# Side-chain swaps in an antibody Fv modelled against the XerD core-binding domain

A helical lysine stood out in the target site, surrounded in the starting model by two tyrosines, a valine and two glutamates from the antibody. The target was the core-binding domain of the tyrosine recombinase XerD from Rickettsia conorii. All structures and binding outcomes described here came from prediction, and none was measured.

Target sequence: MGFIAQFLEMLLAERALSKNSILSYKRDLFDFQNYLAKHKLSELNITTENIRDWIEYLASNDLQARSINRKISTIKSYYEFLI

Starting Fv: VH: QVQLVQSGAEVKKPGSSVKVSCKASGYTFTKYYLSWVRQAPGQGLEYLGYIFPYYGKTLYNDKFKGRVTITADKSTSTAYMELSSLRSEDTAVYYCAREPNVNGADQEYVWGQGTMVTVSS VL: DVVMTQSPLSLPVTLGQPASISCRSSQSVVSGDGDTYLYWFQQRPGQSPRRLIYKASNRDSGVPDRFSGSGSGTDFTLKISRVEAEDVGVYYCMQALYFPETFGQGTKLEIK

Structure prediction before any mutation:
């Protein structure tokens, strides 16, 4: 089982989140993984600069600040889970 | 509507450099990856690297590491590819292309017309 | 790098008959979201490449429905149900998930 799947199971089991919330987290995490693959970045070795570049990439693609902030929150929660 | 127009053919000697331009129109230049791909005569396609013009991030195929430099001028919506230390095996048609963004595969894939670069002594 | 291997490399086809081109990747090009990042391109003689198929099976706008893509994981196929004279050219598969993007060797389709 991959780390994303374990994280999503934790969210479902421990926080009783709605199906739509779980799907939103899932989409955010896989979109991020696709970005990492394009940039030849390792999920386990992400730097502050890598995250900053990712945010600028999202802004360049006309994502609203609200959507960007949600994606940041998802990624932050995911990495907190991994520790 | 999306159009990529490249500079003209070049004839170069071994050891020199070439810089090919790619002028973009019909879309927001800073929103899409722009990549360079080459094709030697009678051969297949080979990816050189990309630039994301919004913040100038580049990534190069390791095969060409150290010899290829991709830049962009946002004010003219023009990308450039420079290949240095030319060898006869660098003789190829060089294409620029606007790629779909990450998670946007349904977006158009658009190619420039190609620029023939001939390296001969 | 993900290695893309096409077969056949040369494909003489009788006008009006079907054609099938195979592409295999050295590793899965399926993203964690379940989508397959496999494109097919057509390059007519003397022209730039043109994308026909994205995500293994989706036709780009303006691509005739006689072209279809299929496959999963590491095995992919482009089919032309009835080859027309305008289909002459070289066909390339490309994986578009992992940098660097990589192409198959190309399949030259000719009318025999």
């Amino acid at each position: 089982m991959g780390f994303i799947a374990q994280f999503l199971e934790m969210l479902l089991a421990e926080r009783a989140l709605s199906k739509n919330s779980i799907l939103s987290y899932k989409r955010d995490l896989f979109d991020f993984q696709n970005y990492l693959a394009k940039h030849k970045l390792s999920e386990l070795n992400i730097t502050t600069e890598n995250i900053r570049d990712w945010i600028e990439y999202l802004a360049s693609n006309d994502l609203q600040a609200r959507s960007i902030n949600r994606k940041i929150s998802t990624i932050k929660s995911y990495y907190e889970f991994l520790i | 509507q999306v159009q990529l127009v490249q500079s003209g053919a070049e004839v170069k000697k071994p050891g020199s450099s070439v810089k090919v331009s790619c002028k973009a129109s019909g879309y927001t230049f800073t929103k899409y990856y722009l990549s360079w791909v080459r094709q030697a005569p009678g051969q297949g396609l080979e990816y050189l690297g990309y630039i994301f013009p919004y913040y100038g991030k580049t990534l190069y195929n390791d095969k060409f590491k150290g010899r290829v430099t991709i830049t962009a001028d946002k004010s003219t919506s023009t990308a450039y590819m420079e290949l240095s230390s030319l060898r006869s095996e660098d003789t190829a048609v060089y294409y620029c292309a606007r790629e779909p963004n990450v998670n946007g595969a349904d977006q158009e894939y658009v190619w420039g017309q190609g620029t023939m670069v001939t390296v001969s002594s | 790098d993900v290695v893309m291997t096409q077969s056949p490399l040369s494909l003489p086809v009788t006008l009006g008959q079907p054609a099938s081109i195979s592409c295999r990747s050295s590793q899965s090009v399926v993203s964690g979201d379940g989508d397959t990042y496999l494109y097919w391109f057509q390059q007519r003689p003397g022209q730039s490449p043109r994308r026909l198929i994205y995500k293994a099976s989706n036709r780009d706008s303006g691509v005739p429905d006689r072209f279809s893509g299929s496959g999963s994981g590491t095995d992919f196929t482009l089919k032309i149900s009835r080859v027309e004279a305008e289909d002459v050219g070289v066909y390339y598969c490309m994986q578009a998930l992992y940098f660097p993007e990589t192409f198959g060797q190309g399949t030259k389709l000719e009318i025999k």

Residues were numbered sequentially along each chain, without an antibody numbering scheme. The lysine was target Lys38, and the site also included target Tyr35, His39 and Tyr57 and several acidic residues. Each variant was made from and compared with the reference, meaning the best design up to that point.

(1) Heavy-chain lysine 31, which formed a salt bridge with target Asp62, was changed to valine. Predicted binding was greatly reduced, and the antibody could not be placed reliably on the target. A short, neutral side chain cannot keep that charge pair, which was the likely cost.

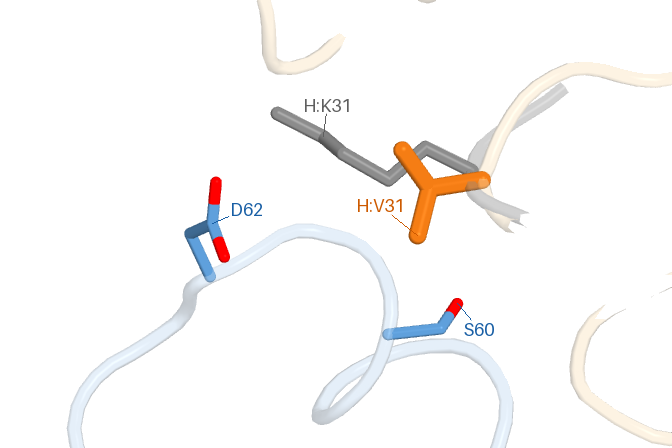
Heavy-chain lysine 31 to valine, overlaid on the reference pose near target Ser60 and Asp62, with the old side chain gray, the new one orange and target residues blue. Only one of the repeated predictions is pictured each time, with dashes for its possible hydrogen bonds; the description keeps to bonds found in a majority of the models.

(2) Two heavy-chain swaps were combined, tyrosine 50 to glutamine and tyrosine 54 to histidine. Tyr50 had rested on target Lys38 and hydrogen-bonded to its backbone and to target His39, while Tyr54 lay against target Glu56 and Ser60. The pair was computed to be strongly unfavorable, and no dependable complex emerged. Loss of either large ring might have been responsible.

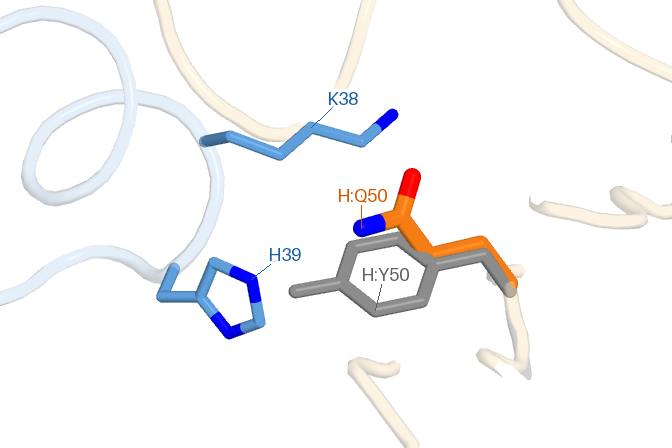
Heavy-chain tyrosine 50 to glutamine, overlaid on the reference pose beside target Lys38 and His39.

(3) Heavy-chain valine 102 was changed to isoleucine. The valine sat among target Asn34, Tyr35, Lys38 and Tyr57, with its backbone hydrogen-bonded to Tyr57. Predicted binding was essentially unchanged, and the reference stood. Isoleucine kept these contacts, suggesting room for one more carbon, although heavy-chain Asn103 lost its hydrogen bond to the backbone of target Asp31.

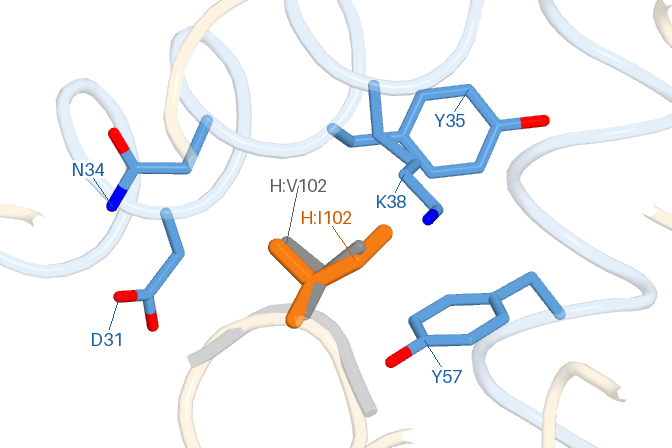
Heavy-chain valine 102 to isoleucine among target Asn34, Tyr35, Lys38 and Tyr57.

(4) Heavy-chain leucine 59, which leaned on target His39, was changed to asparagine. This swap was computed to be highly unfavorable and left the binding geometry uncertain. A polar amide probably substituted poorly for leucine's nonpolar surface against the histidine ring.

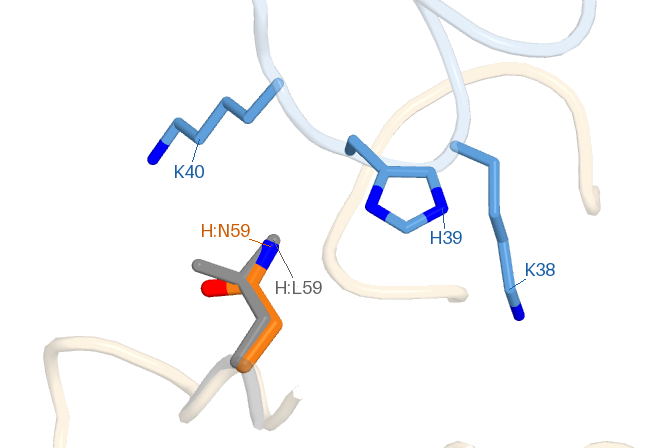
Heavy-chain leucine 59 to asparagine, overlaid on the reference pose near target Lys38, His39 and Lys40.

(5) Heavy-chain lysine 31 to glutamate was paired with heavy-chain tyrosine 50 to isoleucine. The lysine had bridged to target Asp62, and the tyrosine had engaged target Lys38 and His39. Predicted binding was sharply reduced, with no trustworthy arrangement of the complex. Glutamate would face a like charge and isoleucine has no hydroxyl for hydrogen bonding, but the two effects were not separated.

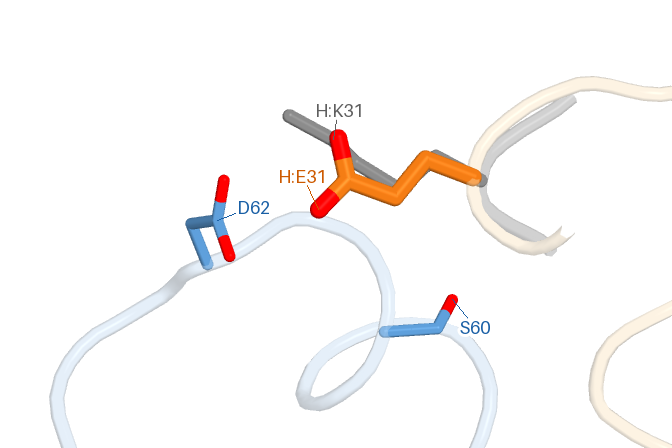
Heavy-chain lysine 31 to glutamate, overlaid on the reference pose near target Ser60 and Asp62.

(6) Heavy-chain asparagine 101, which contacted target Tyr57 and hydrogen-bonded to target Asn61, was changed to threonine. The swap was computed to be about neutral and was not retained. Threonine only grazed both residues, so the original contacts may have contributed little.

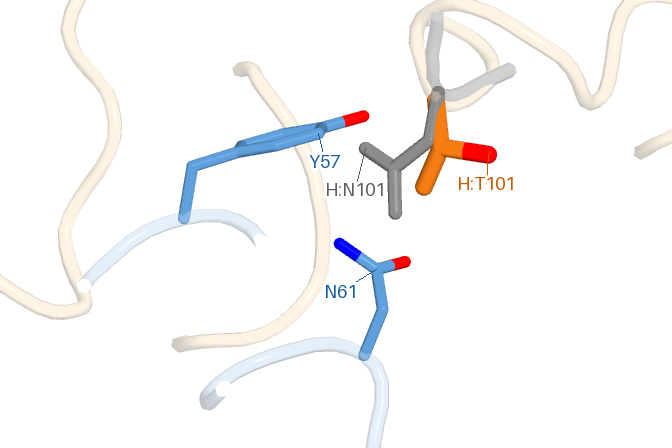
Heavy-chain asparagine 101 to threonine beside target Tyr57 and Asn61.

(7) Heavy-chain valine 102, nestled among target Asn34, Tyr35, Lys38 and Tyr57, was changed to tryptophan. A large reduction in predicted binding followed, and the model settled on no reliable placement. The indole was probably too bulky for this space.

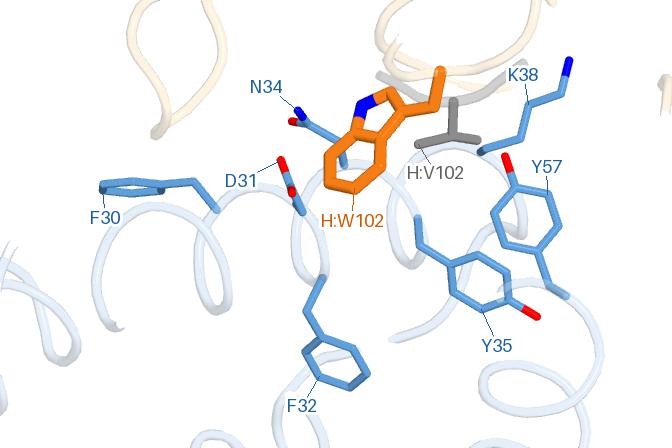
Heavy-chain valine 102 to tryptophan, overlaid on the reference pose among target Asn34, Tyr35, Lys38 and Tyr57.

(8) Heavy-chain tyrosine 55 to asparagine was combined with light-chain tyrosine 37 to histidine. Tyr55 had hydrogen-bonded to target Tyr35 and lain against target Asp53 and Tyr57, whereas Tyr37 scarcely reached target Asn34. Predicted binding was improved, and this variant became the reference. Heavy-chain Asn55 hydrogen-bonded to target Glu56, while light-chain His37 remained marginal. Heavy-chain Lys57 gained a salt bridge with target Glu49, and heavy-chain Tyr50 settled against target His39. These gains may have outweighed two apparent costs: light-chain Ser31 lost its hydrogen bond to target Asn34, and light-chain Asp33 approached the like-charged target Asp31. Neither swap could be credited alone.

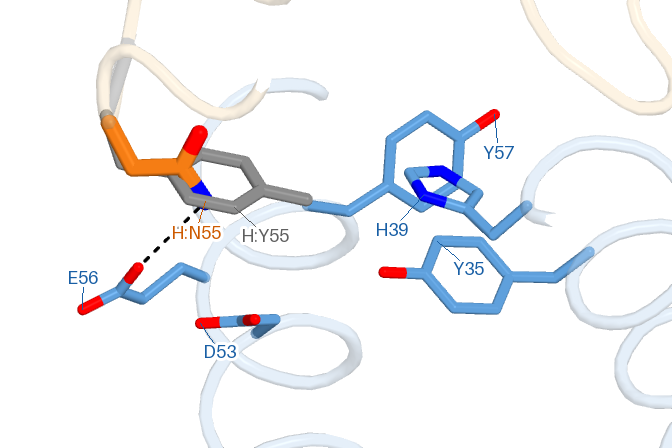
Heavy-chain tyrosine 55 to asparagine near target Tyr35, Asp53, Glu56 and Tyr57.

(9) The heavy chain received tyrosine 33 to phenylalanine and phenylalanine 52 to glutamine. Tyr33 had contacted target Lys38, His39 and Tyr57, with a hydrogen bond to His39, and Phe52 had covered target Tyr57 and Ser60. Together the swaps were computed to be very unfavorable, and new contacts could not be assigned with confidence. The missing hydroxyl, the missing ring or both could have accounted for this.

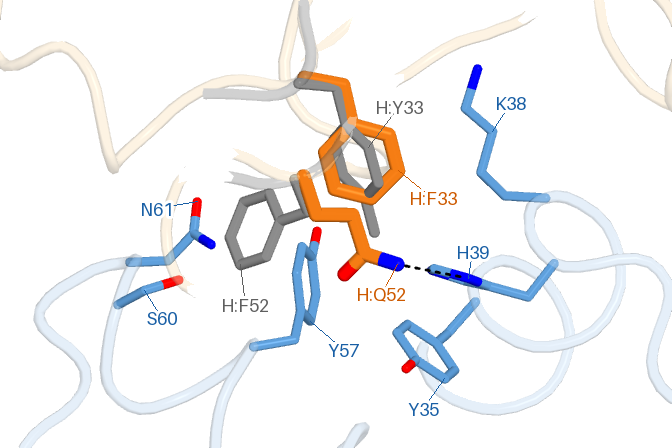
Heavy-chain tyrosine 33 to phenylalanine and phenylalanine 52 to glutamine, with target Lys38, His39, Tyr57 and Ser60.

(10) Heavy-chain tyrosine 33 to glutamine accompanied heavy-chain tyrosine 54 to arginine. The first ring had met target Lys38, His39 and Tyr57, and the second target Glu56 and Ser60. Predicted binding was greatly reduced, leaving no credible complex. Arginine could in principle pair with Glu56, but any such benefit apparently fell short of replacing the aromatic contacts.

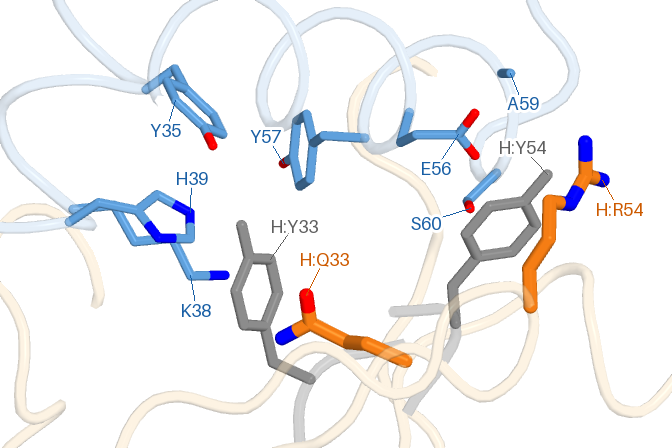
Heavy-chain tyrosine 33 to glutamine and tyrosine 54 to arginine, with target Lys38, His39, Glu56, Tyr57 and Ser60.

(11) Heavy-chain valine 102, still touching target Asn34, Tyr35, Lys38 and Tyr57, was changed to methionine. The result was computed to be unfavorable. Methionine lost Asn34 but kept the other three and the backbone hydrogen bond to Tyr57. Heavy-chain Asn101 no longer rested on target Tyr57, and heavy-chain Asn103 lost its packing and hydrogen bond with target Asp31. The cost of ordering a long, flexible side chain may have contributed.

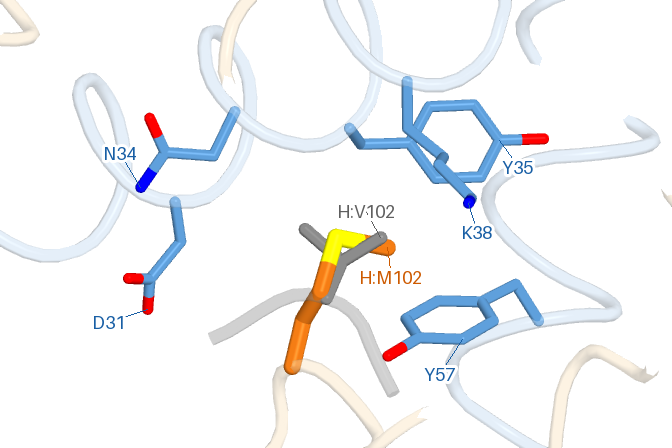
Heavy-chain valine 102 to methionine among target Asp31, Asn34, Tyr35, Lys38 and Tyr57.

(12) Heavy-chain valine 102, with the same four target neighbors, was changed to leucine. The swap was computed to be favorable and was carried into the reference. Leucine lay against target Tyr35, Lys38 and Tyr57, yet the variant shed the same contacts as the methionine variant, and the backbone hydrogen bond as well. The contacts therefore did not explain the gain, although leucine's compact, branched shape may have fitted better.

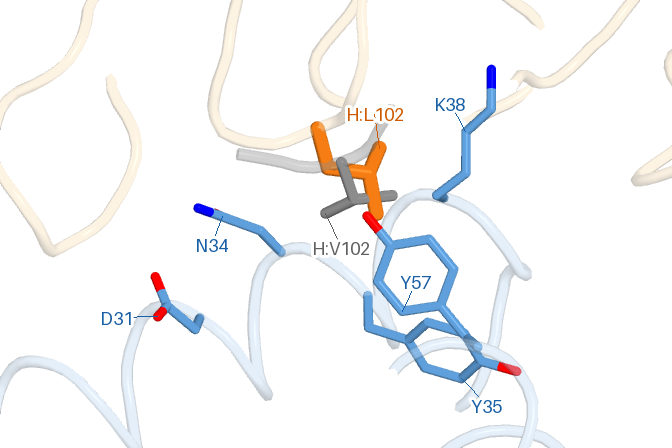
Heavy-chain valine 102 to leucine among target Asp31, Asn34, Tyr35, Lys38 and Tyr57.

(13) Light-chain aspartate 33, which touched target Phe30, was changed to tryptophan. Predicted binding was reduced. The indole spread across target Ile4, Lys26, Leu29, Phe30 and Gln33, while heavy-chain Lys57 lost its packing against target Asp53. Added bulk at this edge may have disturbed the fit elsewhere.

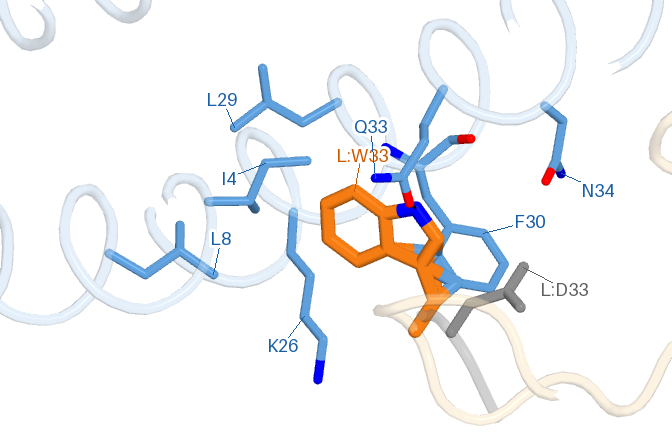
Light-chain aspartate 33 to tryptophan near target Ile4, Lys26, Leu29, Phe30 and Gln33.

(14) The light chain received leucine 97 to isoleucine and phenylalanine 99 to leucine. Leu97 had brushed target Ala37, and Phe99 had lain along target Lys40. The combination was computed to be strongly unfavorable. Ile97 still only brushed Ala37, and Leu99 reached target Lys38 as well as Lys40, so the contacts offered no clear explanation.

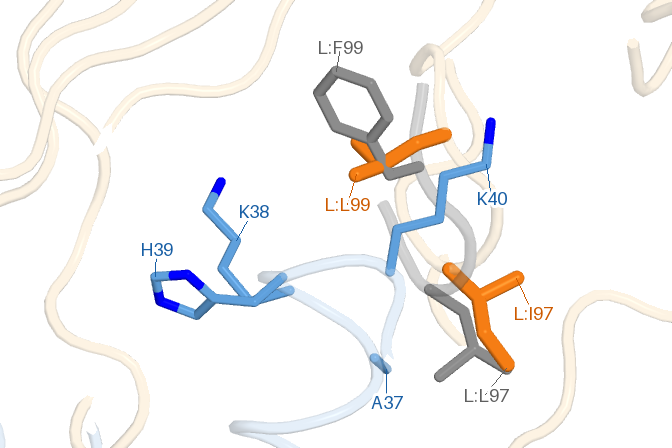
Light-chain leucine 97 to isoleucine and phenylalanine 99 to leucine beside target Ala37, Lys38 and Lys40.

(15) Heavy-chain leucine 59, the neighbor of target His39, was changed to threonine. Predicted binding was much reduced. Threonine contacted target Lys40 instead, and heavy-chain Leu102 gained a backbone hydrogen bond to target Tyr57. As with asparagine here, a smaller polar residue seemed unable to replace leucine's cover over His39.

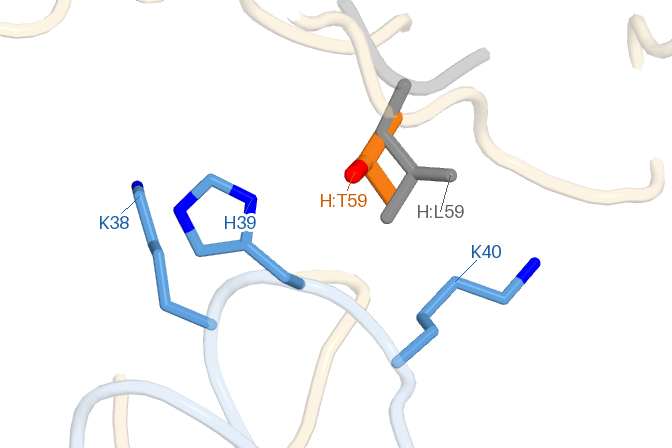
Heavy-chain leucine 59 to threonine near target Lys38, His39 and Lys40.

(16) Heavy-chain leucine 102 to glycine was joined with heavy-chain asparagine 103 to threonine. The leucine had fitted against target Tyr35, Lys38 and Tyr57, while the asparagine only skimmed target Asp31 and Asn34. The variant was computed to be highly unfavorable and could not be positioned with confidence. Glycine would empty the space and loosen the loop, though threonine may also have played a part.

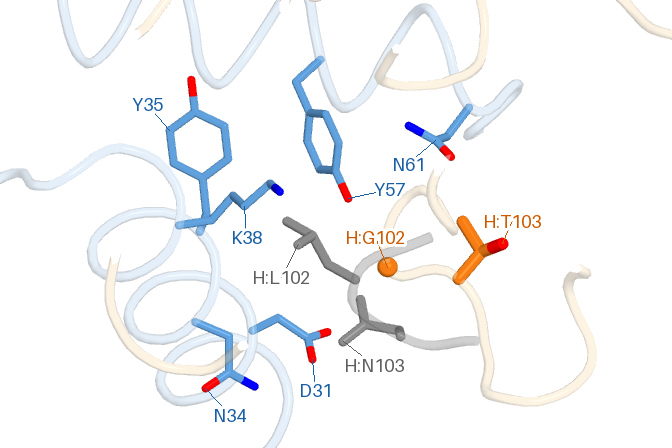
Heavy-chain leucine 102 to glycine and asparagine 103 to threonine, with target Asp31, Asn34, Tyr35, Lys38 and Tyr57.

(17) Heavy-chain asparagine 103, in faint contact with target Asp31 and Asn34, was changed to lysine. This greatly reduced predicted binding. The lysine hydrogen-bonded to the backbone of target Asn61 and made no salt bridge with Asp31. The change of partner suggested a rearrangement, and the asparagine may have mattered mainly for loop shape.

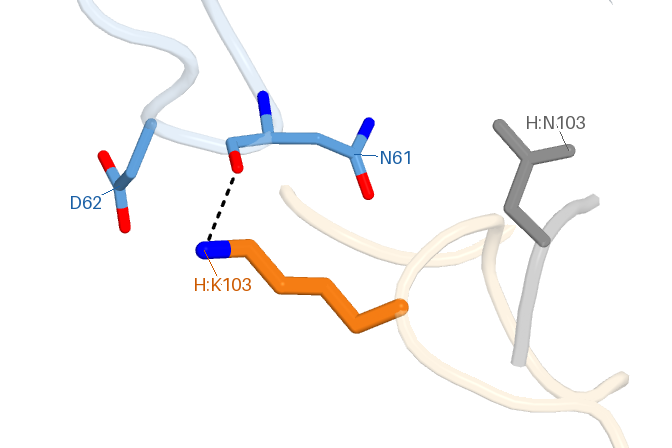
Heavy-chain asparagine 103 to lysine near target Asn61 and Asp62, with the reference overlaid on the variant's pose.

(18) Light-chain glycine 32, which hardly met target Phe30, was changed to leucine. Predicted binding was reduced, even though leucine settled against Phe30 and heavy-chain Leu102 gained a backbone hydrogen bond to target Tyr57. The contacts did not account for this, but the loop may have relied on glycine's backbone freedom.

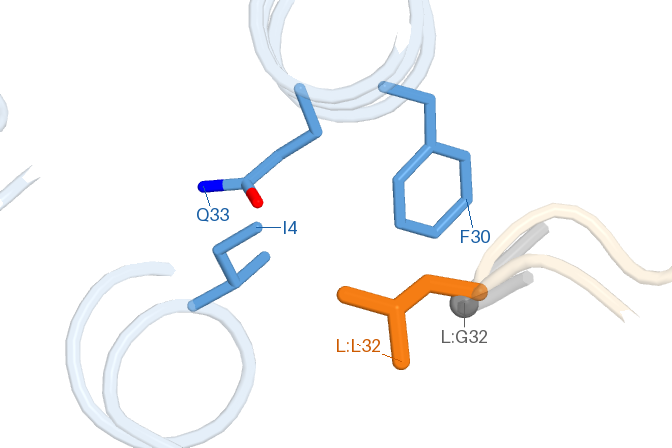
Light-chain glycine 32 to leucine near target Ile4, Phe30 and Gln33.

The best design overall was variant 12, carrying heavy-chain tyrosine 55 to asparagine, heavy-chain valine 102 to leucine and light-chain tyrosine 37 to histidine. Its predicted binding was improved over the start, and its interface was modelled with moderate confidence.

Final Fv: VH: QVQLVQSGAEVKKPGSSVKVSCKASGYTFTKYYLSWVRQAPGQGLEYLGYIFPYNGKTLYNDKFKGRVTITADKSTSTAYMELSSLRSEDTAVYYCAREPNLNGADQEYVWGQGTMVTVSS VL: DVVMTQSPLSLPVTLGQPASISCRSSQSVVSGDGDTHLYWFQQRPGQSPRRLIYKASNRDSGVPDRFSGSGSGTDFTLKISRVEAEDVGVYYCMQALYFPETFGQGTKLEIK

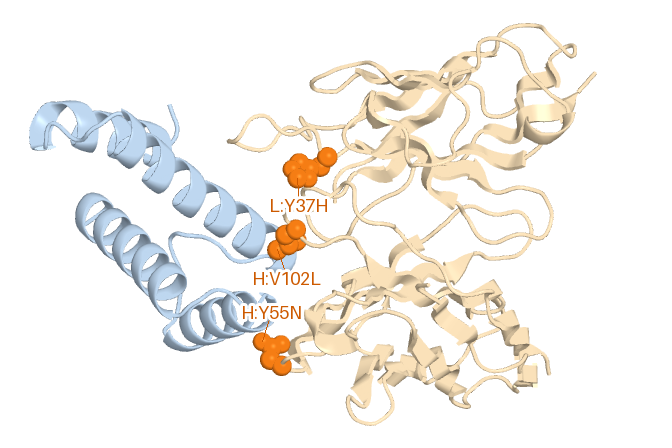
The whole final complex, with the target pale blue, the antibody pale orange and side chains that differ from the start shown as orange spheres.

Against this target, the predictions favored a medium-sized, branched, nonpolar residue at heavy-chain position 102, facing target Tyr35, Lys38 and Tyr57. Leucine did best, valine and isoleucine were comparable, and methionine and especially tryptophan did worse. They also favored heavy-chain Lys31 opposite target Asp62, heavy-chain Leu59 against target His39, and retention of the heavy-chain aromatics at 33, 50, 52 and 54, although those rings were changed only in double swaps. Heavy-chain Asn55 with light-chain His37 was favored as a pair, and came with a salt bridge from heavy-chain Lys57 to target Glu49. Acidic partners for target Lys38 (heavy-chain Glu99 and light-chain Glu101) and target Lys40 (heavy-chain Asp62) were present in both the starting and final models but were never varied. The predictions disfavored small polar residues at heavy-chain position 59, lysine at heavy-chain position 103, the joint swap at light-chain positions 97 and 99, and added hydrophobic bulk at light-chain positions 32 and 33, even where it enlarged the contact with the target.